The starting design is a 113-residue nanobody set against a VOC family protein from Actinomycetota.

Target sequence: MFNRMHHVCIVVKDITAAEKYYESVGIGPWLDYPPLADYVELDVPDLDGFMSTQYRYINIDNMQIQLCQPGPGTPQAKFLAEHGEGVFHLGFEVADCDASEASARADGMEVLMRGRRSDGSGFTYFDTPGAGVVLEIRQSPK

Starting design: QVQLQESGGGLVQPGGSLRLSCAASGTDLSRNTNGWYRQAPGKERELVASITGRGSTKYAESVEGRFTISRDNVKNTLYLQMNSLKPEDTAMYYCRDSVTPSWGQGTQVTVSS

In silico complex, binder last:
């Protein structure tokens, strides 16, 4: 399931300042990430923090880079507090988030947060203790 | 079509207990993050307690040790057990599911001698 890489997410303290830096070195323009409100299932450690998290993205060739300024109480905020700014997670495209999540959990992976749209598309973040980055599976809307 | 119905509020003396209930339909609470919020007159709505779909709980500092959030996944119902109630706990209490954008009518808790 971790064989079709989609994006890299970088957690930053100040997303506006990070955008400006990247644009000054030719990485831009950055786009606003789609609304977080389309989920019909949403299991996150801190709902208010999740909804207040800011995202920007850019597509470069066949990859996406995301910037994230996290809301309080999120896994991204914990990462920022413990490690500083840096790559928080790698995202992978899957055909079926529920099937892939079930397989990962059977292999002992722990879910950090997940969301699902009415068509079953969405995301799941997994904890990766001692491995440096969080892994995400995602399924595009049908 | 998601509906959340709060109940169990009332008038109680300081030191007393109440148990609030939130019955849900049109959503499965066990798949989401749920919470209880409260709003006193002239104040902003604040988070009191939350519980994740996997059962992890979090409490506001002002209620920690006195209030307990729980969920009955069979009844699809969220609870708030409130013990050692204080006058400052007087507020309208609301439940929320992470995917429900609107607030319900709430249930009034009044702590007065």
């Amino acid at each position: 399931m971790f064989n079709r890489m989609h994006h890299v997410c970088i957690v930053v303290k100040d997303i506006t300042a990070a955008e400006k830096y990247y644009e000054s070195v030719g990485i831009g323009p950055w786009l606003d990430y789609p609304p977080l409100a389309d989920y019909v299932e949403l299991d996150v450690p801190d709902l208010d923090g999740f909804m207040s998290t800011q995202y920007r993205y850019i597509n470069i060739d066949n990859m996406q880079i995301q910037l994230c300024q996290p809301g309080p109480g999120t896994p991204q905020a914990k990462f920022l507090a413990e490690h500083g700014e840096g790559v928080f997670h790698l995202g992978f495209e899957v055909a079926d988030c529920d099937a892939s999540e079930a397989s990962a959990r059977a292999d002992g992976m722990e879910v950090l947060m997940r969301g699902r749209r009415s068509d079953g598309s969405g995301f799941t973040y997994f904890d990766t203790p001692g491995a440096g980055v969080v892994l995400e599976i995602r399924q595009s809307p049908k | 079509q998601v509906q959340l119905q709060e109940s169990g509020g009332g008038l109680v003396q300081p030191g007393g207990s109440l148990r609030l209930s939130c019955a849900a339909s049109g959503t499965d609470l066990s798949r989401n993050t749920n919470g209880w919020y409260r709003q006193a007159p002239g104040k902003e709505r604040e988070l009191v307690a939350s519980i994740t779909g996997r059962g992890s709980t979090k409490y506001a500092e002002s209620v920690e040790g006195r209030f307990t959030i729980s969920r009955d996944n069979v009844k699809n119902t969220l609870y708030l057990q409130m013990n050692s109630l204080k006058p400052e706990d007087t507020a309208m209490y609301y439940c929320r599911d992470s995917v429900t954008p609107s607030w319900g009518q709430g249930t009034q808790v009044t702590v007065s001698s």

Numbering runs sequentially along each chain, without an antibody scheme. The nanobody lies along the target's Val40 to Asp48, where a strand runs through a loop into a helix. CDR1 meets the target's Glu41, Leu42 and Val44, while CDR2 reaches Asp43, Asp46, Val111 and Leu112. CDR3 covers Val40, Glu41, Leu42 and Leu47 and shares Asp48 with the binder's framework Tyr37. All structures and binding effects here come from computation, not experiment.

## Mutant 1

Problem: What does reversing a CDR1 charge with p.Arg31Asp do?

Solution: It is predicted to impair binding severely. The binder's Arg31 packs against the target's Glu41 and forms a salt bridge with it, though close to the target's positive Arg114. The mutant has no reliable pose, plausibly because aspartate and Glu41 repel each other.

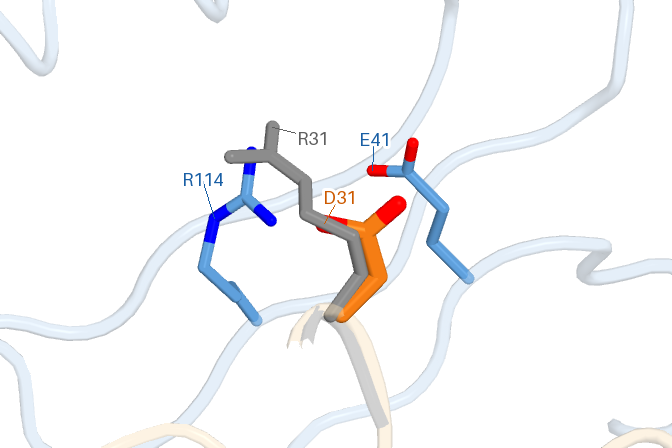
The p.Arg31Asp mutant overlaid on the earlier pose, with the old side chain gray, the new one orange, and the target's Glu41 and Arg114 blue. Here and below, any dashes link polar atoms that lie close in one sampled model; the text goes by what most predictions agree on, which may be fewer bonds.

## Mutant 2

Problem: How does p.Gly53Met fare in CDR2?

Solution: It is predicted to be highly deleterious. The binder's Gly53 hydrogen-bonds through its backbone to the target's Asp43, and with methionine no convincing pose emerges. So close an approach may leave no room for a side chain.

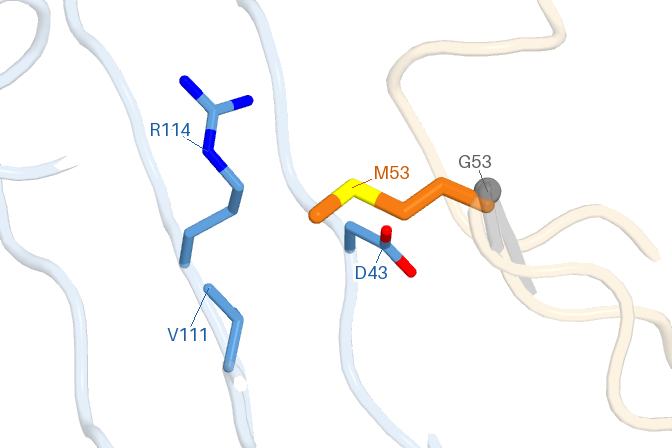
The p.Gly53Met mutant on the earlier pose, with target Asp43, Val111 and Arg114.

## Mutant 3

Problem: What happens when p.Arg31Lys exchanges one positive side chain for another?

Solution: Predicted affinity increases, making this the best design so far. Lysine still packs against the target's Glu41, but loses both the salt bridge and the close approach to the target's Arg114. Less repulsion might outweigh the lost bridge, though the contacts cannot settle that.

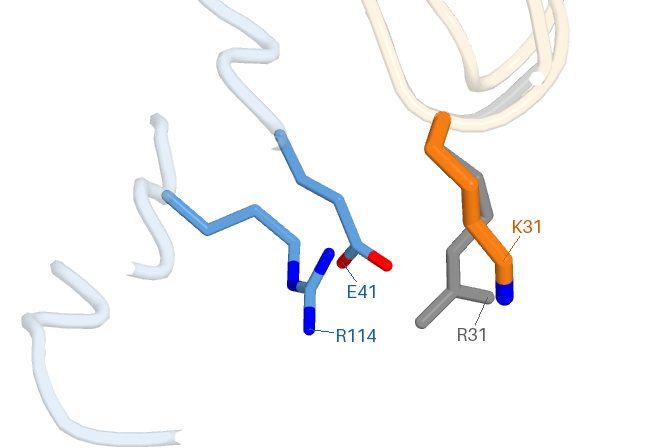
The p.Arg31Lys substitution beside target Glu41 and Arg114.

## Mutant 4

Problem: With Lys31 in place, what does removing a CDR3 hydroxyl through p.Ser98Ala do?

Solution: It is predicted to be beneficial and is carried forward. Serine hydrogen-bonds to the backbone of the target's Leu42 and packs against Leu42 and Leu47. Alanine keeps only the packing. Between two leucines, a methyl group probably fits better than a hydroxyl that is costly to strip of water.

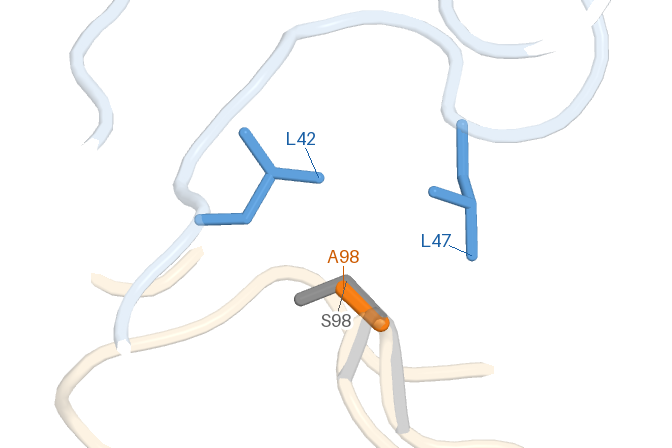
The p.Ser98Ala substitution with target Leu42 and Leu47.

## Mutant 5

Problem: What follows from making CDR1 more hydrophobic with p.Thr33Ile?

Solution: The substitution is predicted to destabilize the complex greatly. Isoleucine keeps threonine's backbone pairing with the target's Leu42, but trades a hydrogen bond to the Val44 backbone for packing on Val44, Asp46 and Leu47. Elsewhere, the binder's Lys31 gains a salt bridge to Glu41, while its Tyr37 loses hold of Asp48. The added contacts apparently cannot repay the lost hydrogen bonds.

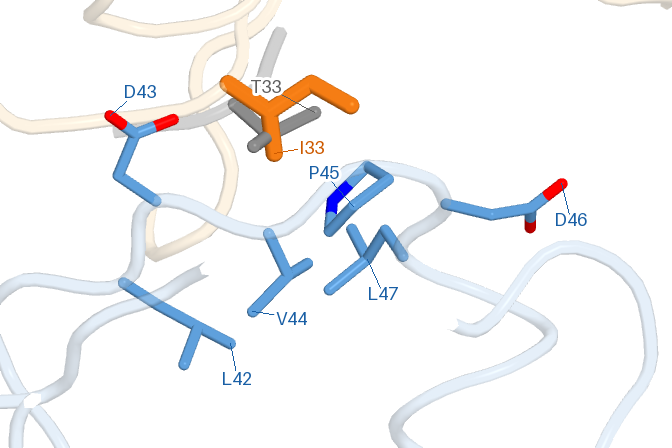
The p.Thr33Ile substitution along target Leu42 to Leu47.

## Mutant 6

Problem: How does the CDR2 substitution p.Arg54Ile compare with the best design so far?

Solution: Predicted affinity decreases. Arginine forms a salt bridge with the target's Asp43, rests on Val111 and hydrogen-bonds to the Leu112 backbone. Isoleucine, shorter and uncharged, only grazes Asp43. A new hydrogen bond from the binder's Thr33 to Asp43 seems too little compensation.

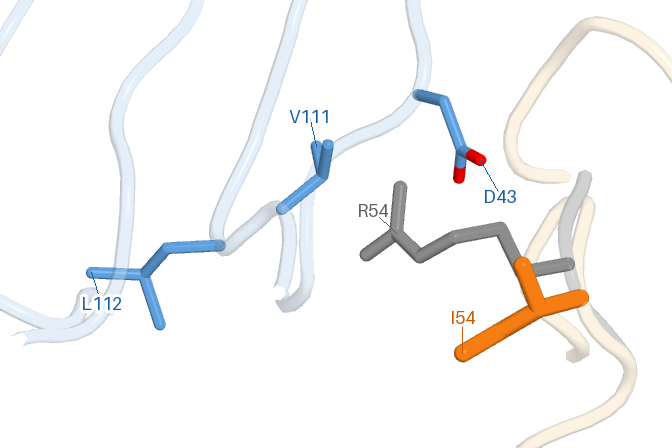
The p.Arg54Ile substitution with target Asp43, Val111 and Leu112.

## Mutant 7

Problem: What is the effect of putting a ring into CDR3 with p.Val99Pro?

Solution: It is predicted to be neutral, and valine stays. Both residues pack against the target's Val40 and Glu41, suggesting that either compact nonpolar shape can cover this part of the strand.

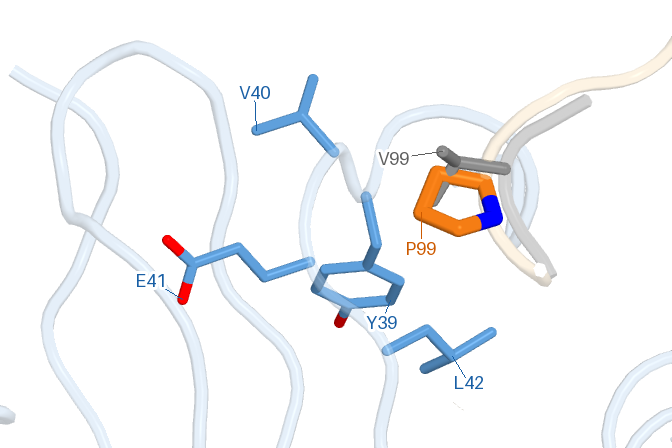
The p.Val99Pro substitution beside target Tyr39 to Leu42.

## Mutant 8

Problem: What comes of pairing p.Lys31Arg in CDR1 with p.Thr100Ala in CDR3?

Solution: The pair is predicted to improve binding and becomes the best design so far. Arg31 retains the packing on the target's Glu41 and regains the salt bridge, along with its proximity to Arg114. Neither threonine nor alanine at 100 touches the target consistently. Since lysine was preferred earlier, the contacts leave this gain unexplained, and neither substitution can be credited alone.

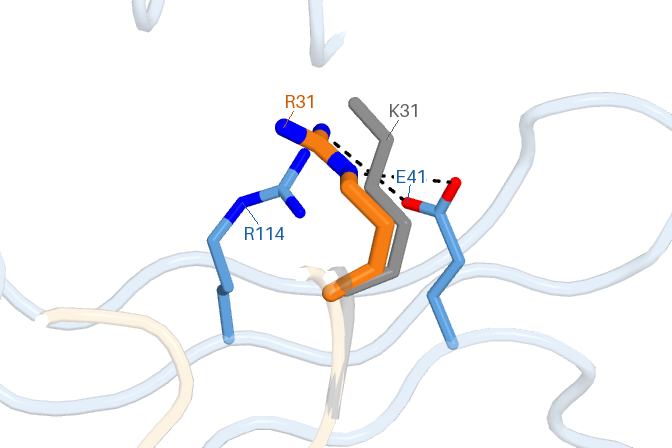
The p.Lys31Arg substitution with target Glu41 and Arg114.

## Mutant 9

Problem: What does removing a CDR1 side chain with p.Asn32Gly do?

Solution: It is predicted to be very harmful. The binder's Asn32 hydrogen-bonds to the backbone of the target's Leu42, whereas the glycine mutant finds no dependable pose. Losing the amide probably removes an anchor, and glycine may also loosen the loop.

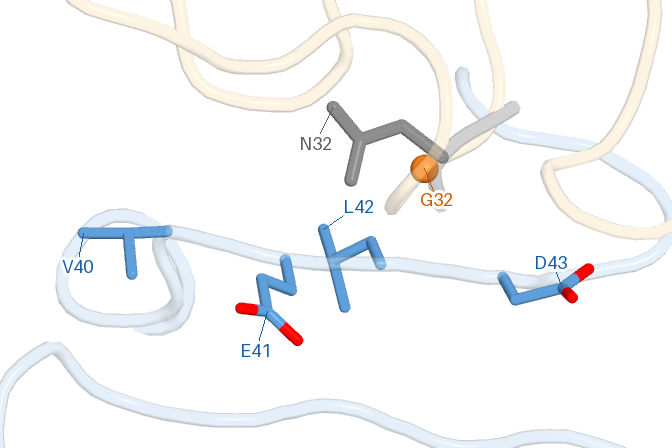
The p.Asn32Gly substitution beside target Val40 to Asp43.

## Mutant 10

Problem: How does p.Thr33Val, which nearly preserves side-chain shape, fare?

Solution: Predicted affinity decreases sharply, and the model cannot place the binder reliably. Valine has a methyl where threonine has a hydroxyl, so its side chain cannot hydrogen-bond to the backbone of the target's Val44. Together with the isoleucine result, this points to the hydroxyl as the important feature.

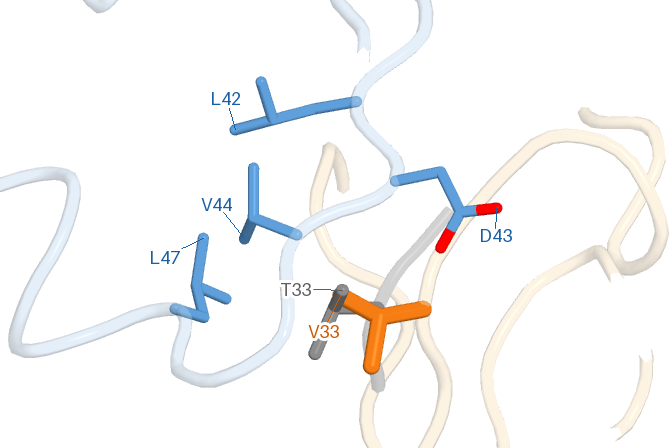
The p.Thr33Val substitution with target Leu42, Asp43, Val44 and Leu47.

## Mutant 11

Problem: What happens when p.Gly53Lys in CDR2 accompanies p.Val99His in CDR3?

Solution: Together they are predicted to impair binding severely. With no trustworthy pose, neither Gly53's bond to the target's Asp43 nor Val99's packing on Val40 and Glu41 has a clear replacement. Crowding at 53 would fit the methionine result, but histidine's share is unknown.

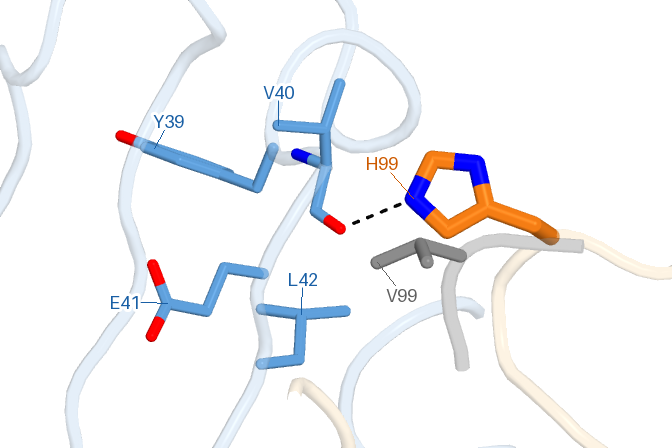
The p.Val99His substitution beside target Tyr39 to Leu42.

## Mutant 12

Problem: What about the neighbouring CDR2 substitutions p.Thr52Leu and p.Gly53Lys?

Solution: This combination is predicted to be strongly deleterious and yields no settled pose. The binder's Thr52 only brushes the target's Asp43, Val44 and Pro45, beside the Gly53 backbone bond. Lysine could in principle pair with Asp43, but the added bulk at one or both positions may keep the loop from approaching.

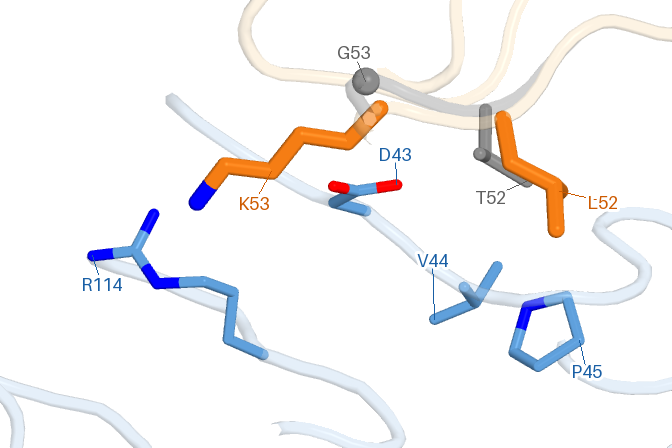
The p.Thr52Leu and p.Gly53Lys mutant on the earlier pose, with target Asp43, Val44, Pro45 and Arg114.

## Mutant 13

Problem: How does p.Thr33Ile behave alongside p.Arg96Lys in CDR3?

Solution: A large drop in affinity is predicted, with no credible pose. The binder's Arg96 packs on the target's Leu47 and forms a salt bridge with Asp48; lysine keeps the charge but lacks the flat guanidinium group. Losing the Thr33 hydroxyl could account for the drop by itself, so lysine's effect remains open.

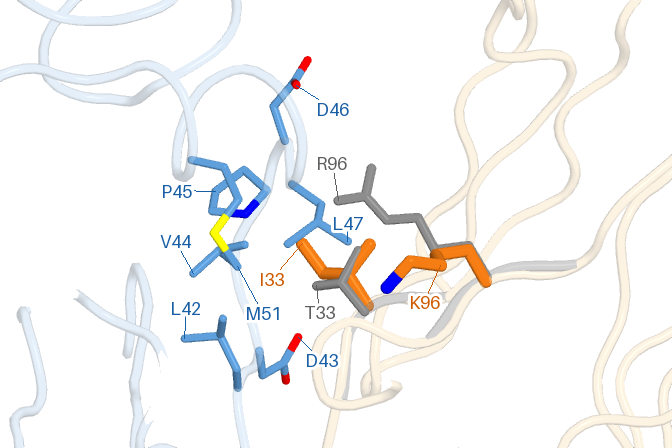
The p.Thr33Ile and p.Arg96Lys mutant on the earlier pose, with target Leu42 to Leu47 and Met51.

## Mutant 14

Problem: What does reversing a CDR3 charge with p.Asp97Arg do?

Solution: It is predicted to destabilize the complex markedly. Either residue makes only glancing contact with the target's Leu47. However, the binder's Ala98 loses its packing on Leu47 and Val99 its packing on Glu41, while Thr33 gains packing on Val44. Asp97 may therefore act indirectly, by holding CDR3 in shape.

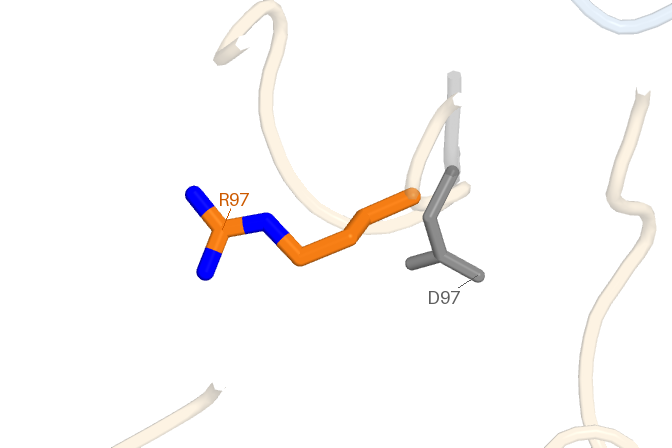
The p.Asp97Arg substitution, with no target residue near enough to draw.

## Mutant 15

Problem: What results from p.Thr27Gly in CDR1 together with p.Lys58Met in CDR2?

Solution: The pair is predicted to be harmful. Lysine forms a salt bridge with the target's Asp46 and a hydrogen bond to the Pro45 backbone, whereas methionine merely rests against Asp46. Glycine gives up threonine's faint contact with the target's Val40. The lost charge seems the likelier cause, although the two effects are not separated.

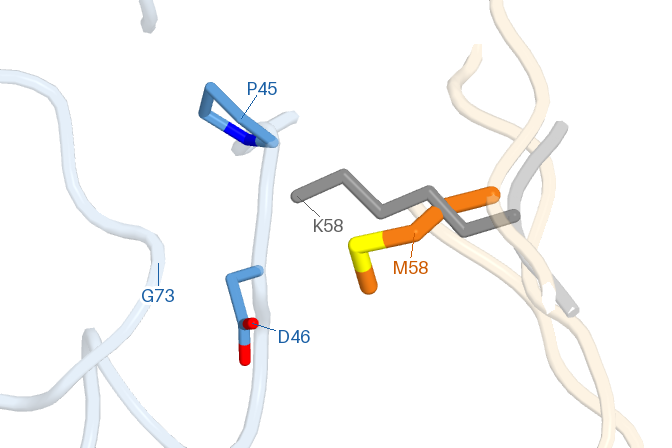
The p.Lys58Met substitution with target Pro45, Asp46 and Gly73.

## Mutant 16

Problem: How do p.Gly53Asn and p.Asp97Arg fare together?

Solution: They are predicted to impair binding greatly, leaving the pose uncertain. Asparagine adds bulk where Gly53 meets the target's Asp43, but arginine at 97, on the fringe of the target's Leu47, is already very costly alone. The result cannot be assigned to asparagine.

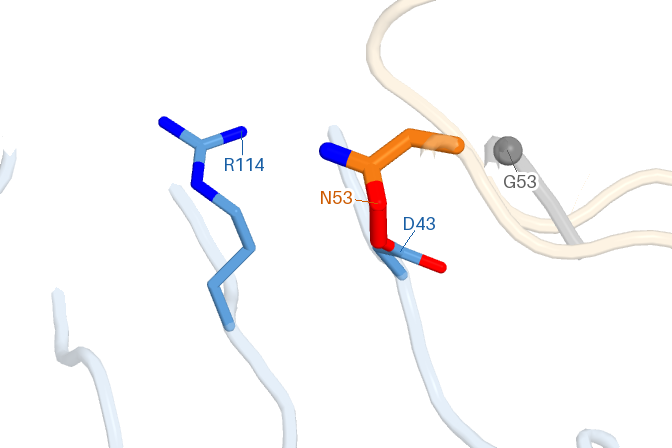
The p.Gly53Asn substitution with target Asp43 and Arg114.

## What the target wants

The best design overall is mutant 8, which differs from the start by p.Ser98Ala and p.Thr100Ala, with position 31 back to arginine. Its interface is confidently modelled, and its predicted binding is far better than the starting design's.

Final design: QVQLQESGGGLVQPGGSLRLSCAASGTDLSRNTNGWYRQAPGKERELVASITGRGSTKYAESVEGRFTISRDNVKNTLYLQMNSLKPEDTAMYYCRDAVAPSWGQGTQVTVSS

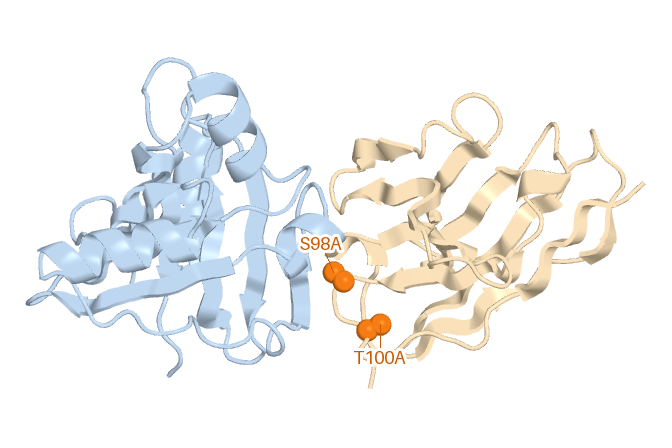
The whole final complex, with the target pale blue, the binder pale orange and the side chains that differ from the start as orange spheres.

The predictions favor a binder that hydrogen-bonds to the target's backbone, with Asn32's amide facing Leu42 and Thr33's hydroxyl facing Val44. They also favor positive side chains along the acidic surface: arginine or lysine at 31 for Glu41, and probably Lys58 for Asp46. Arg54 is preferred to isoleucine, although its contacts are not evident in the final model. Arg96 and Tyr37 hold Asp48, but neither is varied alone.

In CDR3, small nonpolar side chains are favored, with alanine at 98 against the target's Leu42 and Leu47, and valine or proline at 99 against Val40 and Glu41. The predictions argue against a negative charge at the binder's position 31, glycine at 32, a purely hydrophobic side chain at 33, added bulk at Gly53, and arginine in place of Asp97.